User: The target is a Collinsella toxin of the RelE/ParE family, from a type II toxin-antitoxin system.

Its sequence: MRSVVYADNFADNVAAIYSHRVLSLLDRRLAAIESHPFIGNPNVRPSLTERFGPTLRTFPVPPYTIVYRYDDERDRLEFLSLPYDHSVW

The starting nanobody: QGQLVESGGGLVQPGGSLRLSCADAGSKYGVVGKAWYRQAPGKERELVARIDDDGSTNYADFVKGRFTISRDNAKSTLYLQMNSLKPEDTAMYYCARIYRLAGGELAYWGQGTRVTVSA

In silico complex, binder last:
């Protein structure tokens, strides 16, 4: 079975969301990633790679973006950050 | 703010009792339970007690009937009654909100309240 890890920073971001609609969308997008780990955009900014390491992917949950990694060898998803996005992608 | 606010910590002699409280005004979507964790200096944070939305409880082995987790839903408050306290119970105690999201559980912790048990 695929394992999932939520980083403390990701948990802090989730706790700051008070919108039930956004949390529901987040839940659905997390489910999609769990089923299909490669659906996120692998072309990430170099600053993200510097902070979190290689093989990152992003997936939108407006106004937020999921930053995650899939480790093929361990079949492990790591949800690393959920930044509030003011930048154009 | 979706902050958790813990209170009730303090200094107590071995064999004494304390009652910890946690006020939680955060969102209810995806929340499946609440818990108390603790972290002693130089150690990792560990589960103490958990209560799920259906009222079922789970305690760490070291608790062995000394602590009781409970809640007052009308006040959105979680409690930990701690009896027969030992020096090894000295730690920072954290209230946690547990989310069930796709892929697993995610815990969010408050700032903590200090419990010191010393002779």
């Amino acid at each position: 079975m695929r394992s999932v890890v939520y980083a403390d920073n990701f948990a802090d971001n989730v706790a700051a969301i008070y919108s039930h609609r956004v949390l529901s969308l987040l839940d659905r997008r997390l489910a999609a990633i769990e089923s299909h780990p490669f659906i996120g955009n692998p072309n990430v900014r170099p600053s993200l790679t510097e902070r979190f390491g290689p093989t990152l992917r992003t997936f939108p949950v407006p106004p937020y973006t999921i930053v995650y990694r899939y480790d093929d060898e361990r079949d492990r998803l790591e949800f690393l950050s959920l930044p509030y996005d003011h930048s154009v992608w | 703010q979706g902050q958790l606010v813990e209170s009730g910590g303090g200094l107590v002699q071995p064999g004494g009792s304390l009652r910890l409280s946690c006020a939680d005004a955060g969102s209810k979507y995806g929340v499946v339970g609440k818990a108390w964790y603790r972290q002693a200096p130089g150690k990792e944070r560990e589960l103490v007690a958990r209560i799920d939305d259906d009222g079922s409880t789970n305690y760490a082995d070291f608790v062995k009937g000394r602590f009781t987790i409970s809640r007052d839903n009308a006040k959105s408050t979680l409690y930990l009654q701690m009896n027969s306290l030992k020096p090894e119970d000295t730690a920072m105690y954290y209230c946690a909100r547990i989310y069930r999201l796709a892929g697993g559980e995610l815990a969010y912790w408050g700032q903590g309240t200090r419990v010191t048990v010393s002779a």

Where do they meet?

Model: At a mostly helical site running from target Tyr6, on a strand, to target Glu34. The binder approaches through CDR3 and CDR1. Every structure and outcome here reflects a computed view of the interface rather than a laboratory measurement. Numbering is sequential along each chain, not by an antibody scheme.

User: Each variant makes replacements in the template, the best binder so far. In CDR3, Arg97 grazes target Ala15 and Tyr99 rests on target Val14. Is Arg97Asn/Tyr99Trp neutral for binding?

Model: No, it's predicted to be very detrimental. The variant has no reliable pose, so contacts can't show which replacement is responsible.

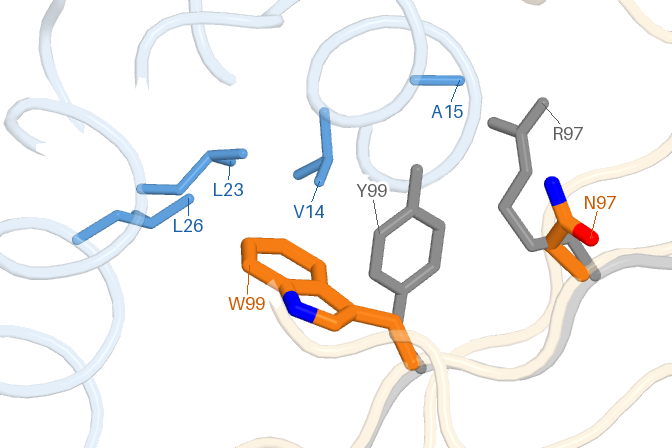
Arg97Asn/Tyr99Trp, with old side chains gray, new ones orange, and target Val14, Ala15, Leu23 and Leu26 blue. Throughout, dashed lines are the polar contacts of just the one model drawn; the text follows the consensus of the predictions, so the two can differ.

User: Also in CDR3, Leu101 lies against target Asp27 and Leu30, while Ala107 brushes target Ala11. Would you keep Leu101Asn/Ala107Phe or drop it?

Model: Drop it; predicted binding suffers badly, and the binder's placement becomes uncertain. Polar asparagine may suit the leucine's greasy patch poorly, though the bulky phenylalanine could also contribute.

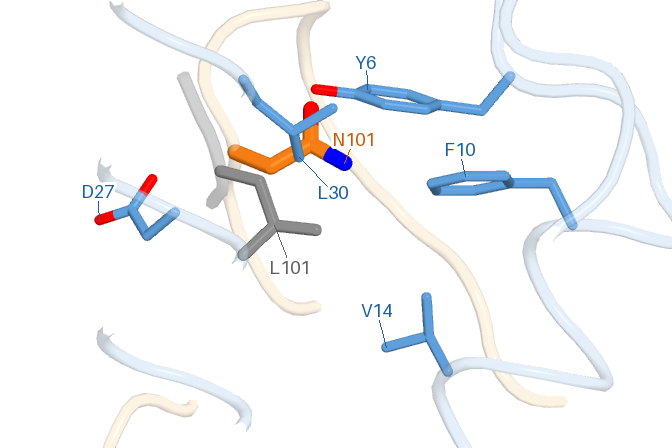
Leu101Asn, laid onto the template's pose, near target Tyr6, Phe10, Val14, Asp27 and Leu30.

User: Binder Tyr99 touches target Val14, and CDR3's Gly104 just reaches target Tyr6. Would Tyr99Phe/Gly104Lys bind any differently from the template?

Model: Yes, far more weakly in the prediction, with no dependable pose. Losing either the hydroxyl or glycine's flexibility could be the cause.

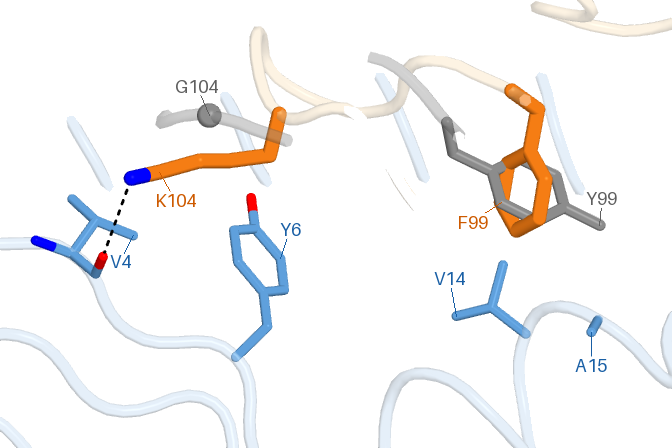
Tyr99Phe/Gly104Lys beside target Val4, Tyr6, Val14 and Ala15.

User: The backbone of CDR3's Gly103 hydrogen-bonds to target Glu34. Is Gly103Thr a neutral change?

Model: No, it's predicted to be highly beneficial, and this variant becomes the template. Threonine nestles against target Val4, Leu30, Glu34 and Phe79, and bonds to target Tyr6 through both backbone and side chain. Binder Gly104 also gains a bond to that tyrosine, and framework Gln3 one to target Ala15. Threonine probably fills empty space while its hydroxyl helps fasten the loop to the strand.

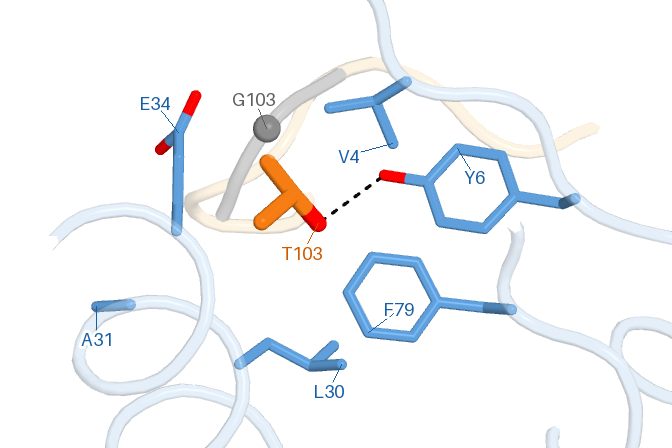
Gly103Thr among target Val4, Tyr6, Leu30, Glu34 and Phe79.

User: Tyr108, at the end of CDR3, leans on target Asp12 and Ala15. Keep Tyr108His or drop it?

Model: Drop it; modelled binding falls sharply. Histidine retains both contacts and adds a hydrogen bond to target Asp12, but binder Gln3 lets go of target Ala15. The new bond apparently can't make up for losing the larger ring.

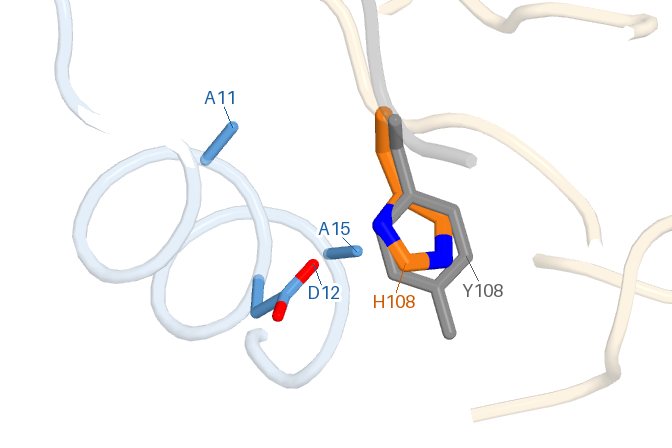
Tyr108His beside target Ala11, Asp12 and Ala15.

User: CDR1's Ser27 skims target Tyr18 and His20, and binder Thr103 holds target Tyr6 and its surroundings. Would Ser27Thr/Thr103Ser bind differently?

Model: Yes, it's expected to bind much more weakly, and no trustworthy pose emerges. Serine keeps the hydroxyl but lacks the methyl, which suggests packing matters here, although Ser27Thr may share the blame.

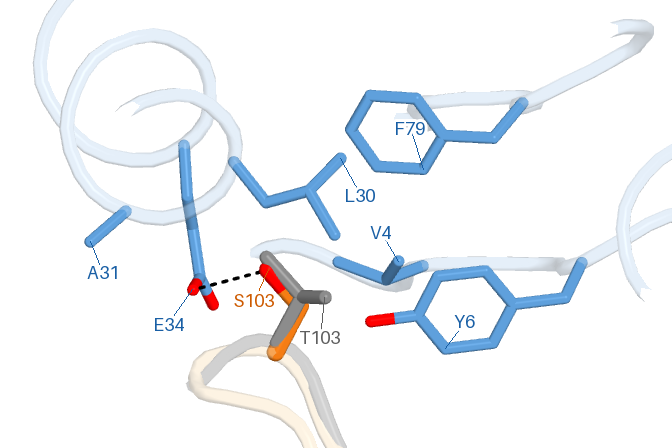
Thr103Ser among target Val4, Tyr6, Leu30, Glu34 and Phe79.

User: With binder Tyr99 on target Val14 and binder Thr103 bonded to target Tyr6, is Tyr99Trp/Thr103Leu neutral?

Model: No, it's computed to be strongly detrimental. Tryptophan covers target Val14 and Ala15, and leucine keeps threonine's packing partners but loses both bonds to target Tyr6. Hydrophobic bulk seems a poor substitute for them, though the tryptophan's effect can't be separated.

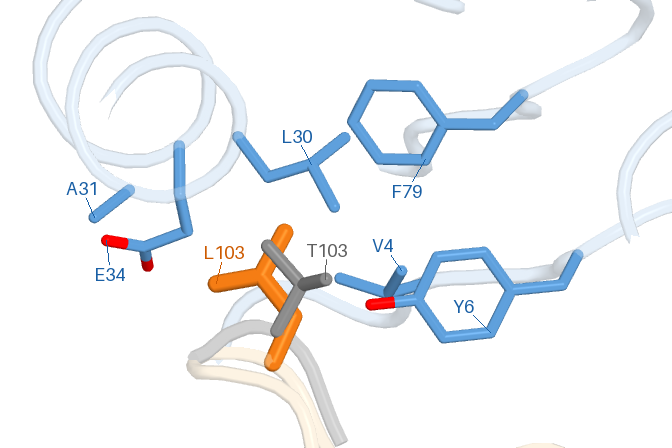
Thr103Leu among target Val4, Tyr6, Leu30, Glu34 and Phe79.

User: Binder Ala102 touches target Ala31 and bonds through its backbone to target Asp27, while the adjacent threonine grips target Tyr6. Would you keep Ala102Asn/Thr103Val?

Model: Drop it; predicted binding suffers. Asparagine adds a bond to target Asp27 but leaves target Ala31. Valine, shaped like threonine, still touches target Tyr6 without bonding to it. The missing hydroxyl is a plausible cause, though not an isolated one.

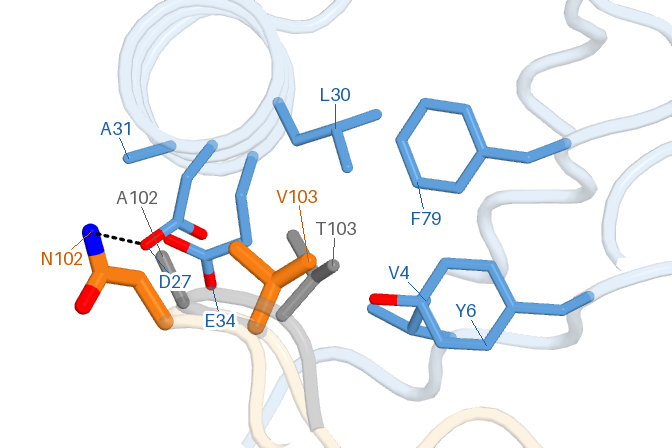
Ala102Asn/Thr103Val near target Val4, Tyr6, Asp27, Leu30, Ala31 and Glu34.

User: CDR3's Leu106 sits against target Tyr6, Phe10 and Ala11. Would Leu106Trp change binding?

Model: Yes, it's predicted to be far weaker, with no convincing placement of the binder. Tryptophan is probably too large for this hydrophobic spot.

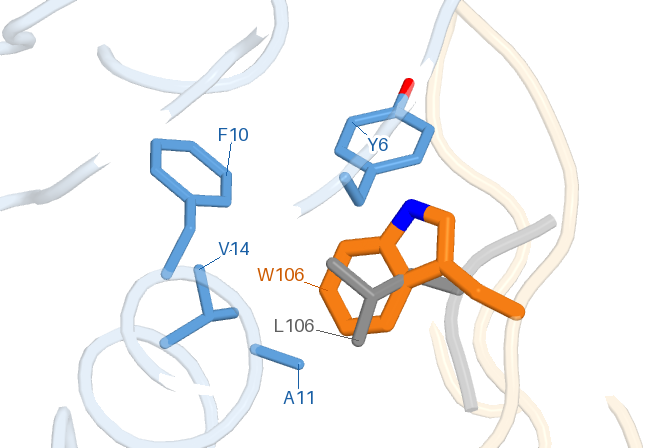
Leu106Trp against target Tyr6, Phe10, Ala11 and Val14.

User: Is Leu106Ile, facing those same three target residues, neutral?

Model: No, it's very detrimental in the prediction, again without a reliable pose. Isoleucine matches leucine in size and greasiness but branches nearer the backbone, so this position appears to depend on shape.

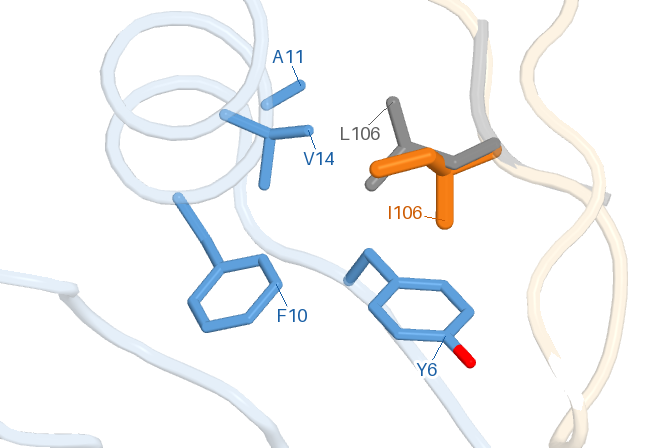
Leu106Ile against target Tyr6, Phe10, Ala11 and Val14.

User: In CDR1, neither Gly30 nor Lys34 consistently touches the target. Keep Gly30Arg/Lys34Gln or drop it?

Model: Keep it; predicted binding improves, and both replacements join the template. Arginine forms a salt bridge with target Asp27 and a hydrogen bond to target Ser24, which binder Tyr29 now bonds to as well. Pairing with the acidic residue is a likely benefit. The glutamine makes no lasting contact but could help indirectly.

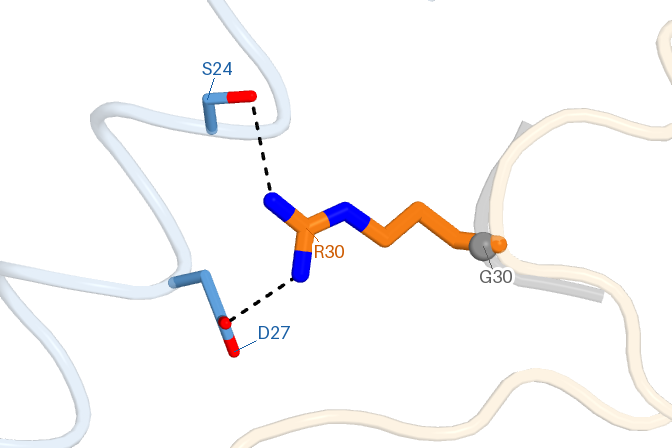
Gly30Arg beside target Ser24 and Asp27.

User: Binder Tyr108 still rests on target Asp12 and Ala15. Would Tyr108Leu bind differently?

Model: Yes, much more weakly, as modelled. Leucine keeps target Ala15 but loses target Asp12. Together with the histidine result, this suggests a need for tyrosine's broad ring, and perhaps its hydroxyl.

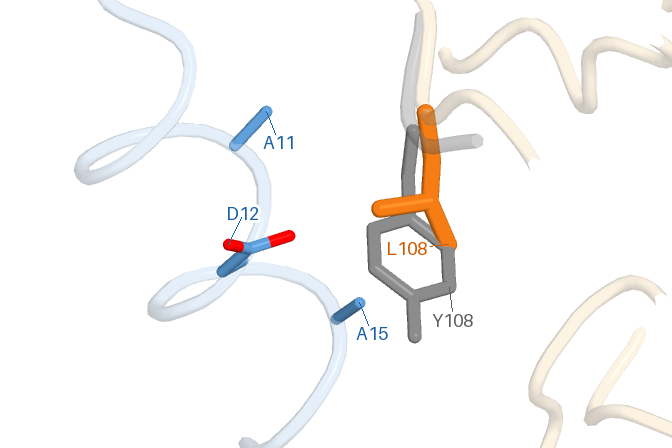
Tyr108Leu beside target Ala11, Asp12 and Ala15.

User: In this template, binder Tyr99 lies on target Ala15, and binder Tyr108 on target Asp12 and Ala15. Is Tyr99Leu/Tyr108Met neutral?

Model: No, it's expected to be severely detrimental, and the pose is unresolved. Swapping two flat rings for more flexible chains may remove the surface that supports this target helix.

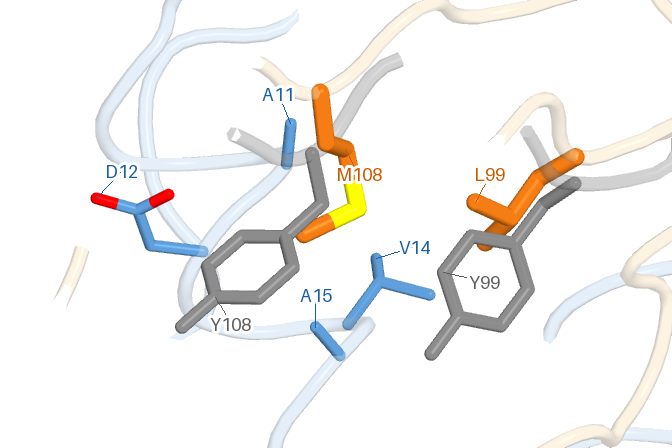
Tyr99Leu/Tyr108Met near target Ala11, Asp12, Val14 and Ala15.

User: Binder Leu101 now touches target Tyr6, while binder Ala102 meets target Asp27 and Ala31. Would you keep Leu101Phe/Ala102Ser or drop it?

Model: Keep it; computed binding improves, making this the template. Phenylalanine spreads across target Val14, Leu26, Asp27 and Leu30, and serine adds a side-chain bond to target Asp27 alongside the backbone one. Fuller hydrophobic packing, the extra bond, or both probably outweigh a few lost contacts, including binder Arg30's bond to target Ser24.

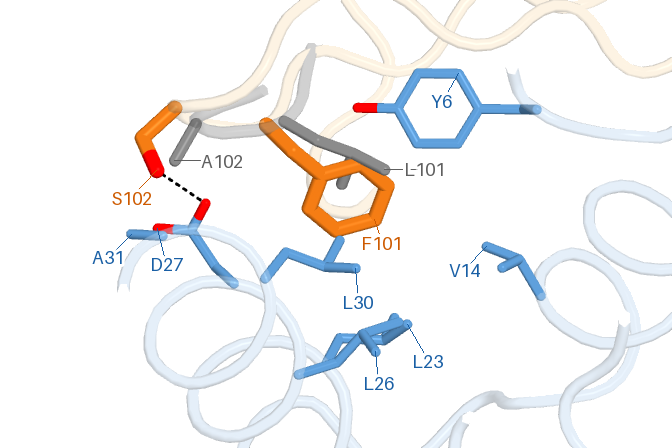
Leu101Phe/Ala102Ser among target Tyr6, Val14, Leu26, Asp27, Leu30 and Ala31.

User: CDR1's Tyr29 lies on target His20 and Leu23 and bonds to target Ser24. Binder Tyr108 covers target Asp12 and Ala15. Would Tyr29Leu/Tyr108Ile bind differently?

Model: Yes, the prediction is for far weaker binding. Leucine gains target Tyr18 but loses the hydrogen bond, and isoleucine trades target Asp12 for Ala11. That fits the earlier cost of replacing binder Tyr108, though either replacement could contribute.

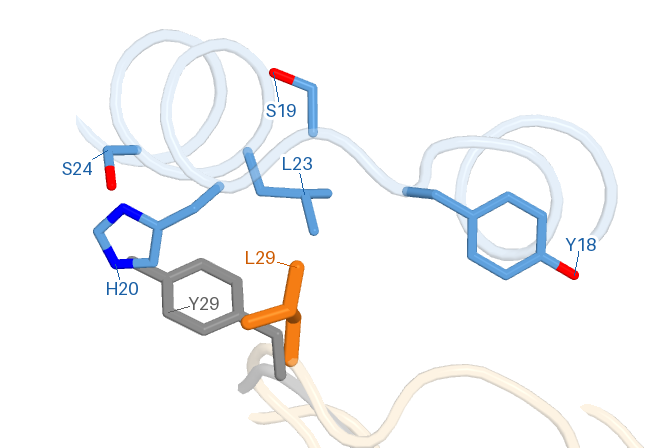
Tyr29Leu near target Tyr18, His20, Leu23 and Ser24.

User: Binder Tyr29 bonds to target Ser24, while binder Thr103 bonds to target Tyr6 and touches target Leu30 and Glu34. Is Tyr29Phe/Thr103Arg neutral?

Model: No, it's predicted to be detrimental. Phenylalanine keeps the ring's packing without its hydrogen bond. Arginine makes a salt bridge with target Glu34 and a bond to target Ser35, but abandons target Tyr6. The new polar contacts seem not to repay those lost.

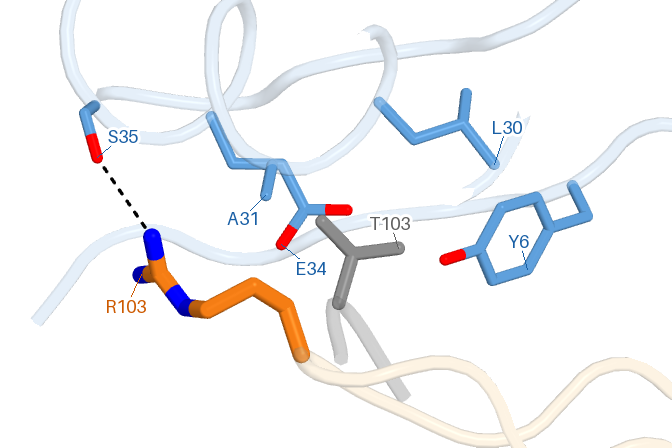
Thr103Arg near target Tyr6, Leu30, Ala31, Glu34 and Ser35.

User: Binder Arg97 lightly touches target Ala15, and binder Thr103 holds target Tyr6, Leu30 and Glu34. Keep Arg97Gln/Thr103Gln or drop it?

Model: Drop it; modelled binding weakens. Binder Gln97 has no stable contact, and binder Gln103 lies on target Ala31 and Glu34. Losing the bonds to target Tyr6 is again a likely cause, though removing the arginine may matter too.

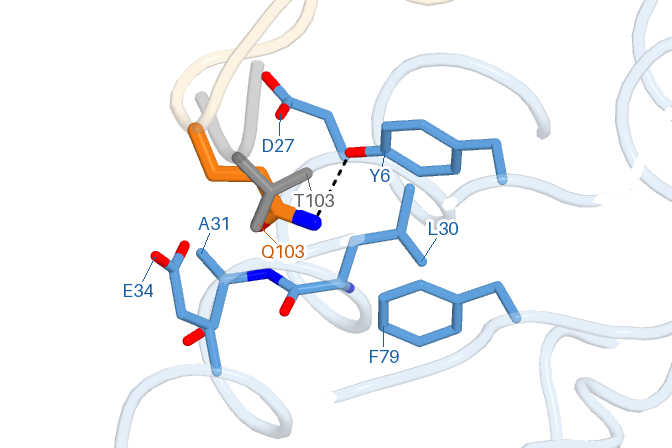
Thr103Gln near target Tyr6, Leu30, Ala31 and Glu34.

User: Which design is best overall?

Model: The one carrying Gly30Arg/Lys34Gln/Leu101Phe/Ala102Ser/Gly103Thr. It is predicted to bind far better than the starting nanobody, with a confidently modelled interface.

Its sequence: QGQLVESGGGLVQPGGSLRLSCADAGSKYRVVGQAWYRQAPGKERELVARIDDDGSTNYADFVKGRFTISRDNAKSTLYLQMNSLKPEDTAMYYCARIYRFSTGELAYWGQGTRVTVSA

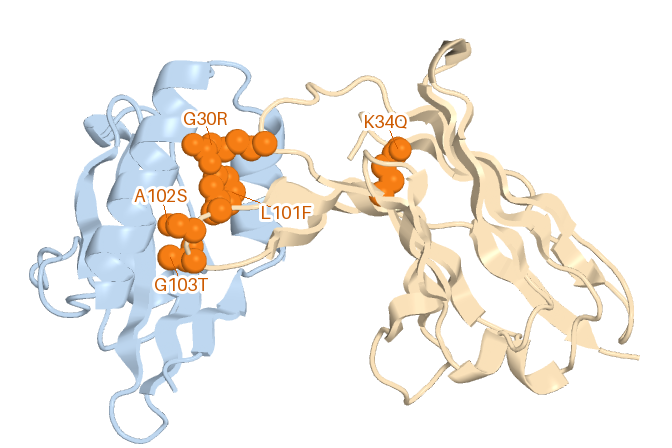
The final complex, with the target pale blue, the binder pale orange, and side chains that differ from the start as orange spheres.

User: What does this target want from a binder?

Model: The predictions favor a CDR3 that combines close packing with well-placed hydrogen bonds. The clearest case is threonine at binder position 103, compact enough to sit against target Leu30 and Glu34 while bonding to target Tyr6. Single replacements also support keeping binder Leu106 against target Tyr6, Phe10 and Ala11, and binder Tyr108 over target Asp12 and Ala15.

Around target Asp27, they favor a binder with a positive arginine at 30, a hydrophobic phenylalanine at 101 and a small, hydrogen-bonding serine at 102, although each is tested only as part of a pair.

They argue against reshaping binder Leu106, shrinking binder Tyr108, or trading binder Thr103's bonds for bulk or charge. Binder Tyr29, Arg97 and Tyr99 also seem best left alone, on the weaker evidence of paired replacements. An added hydrogen bond or salt bridge is no guarantee of better predicted binding when it displaces a side chain that already fits.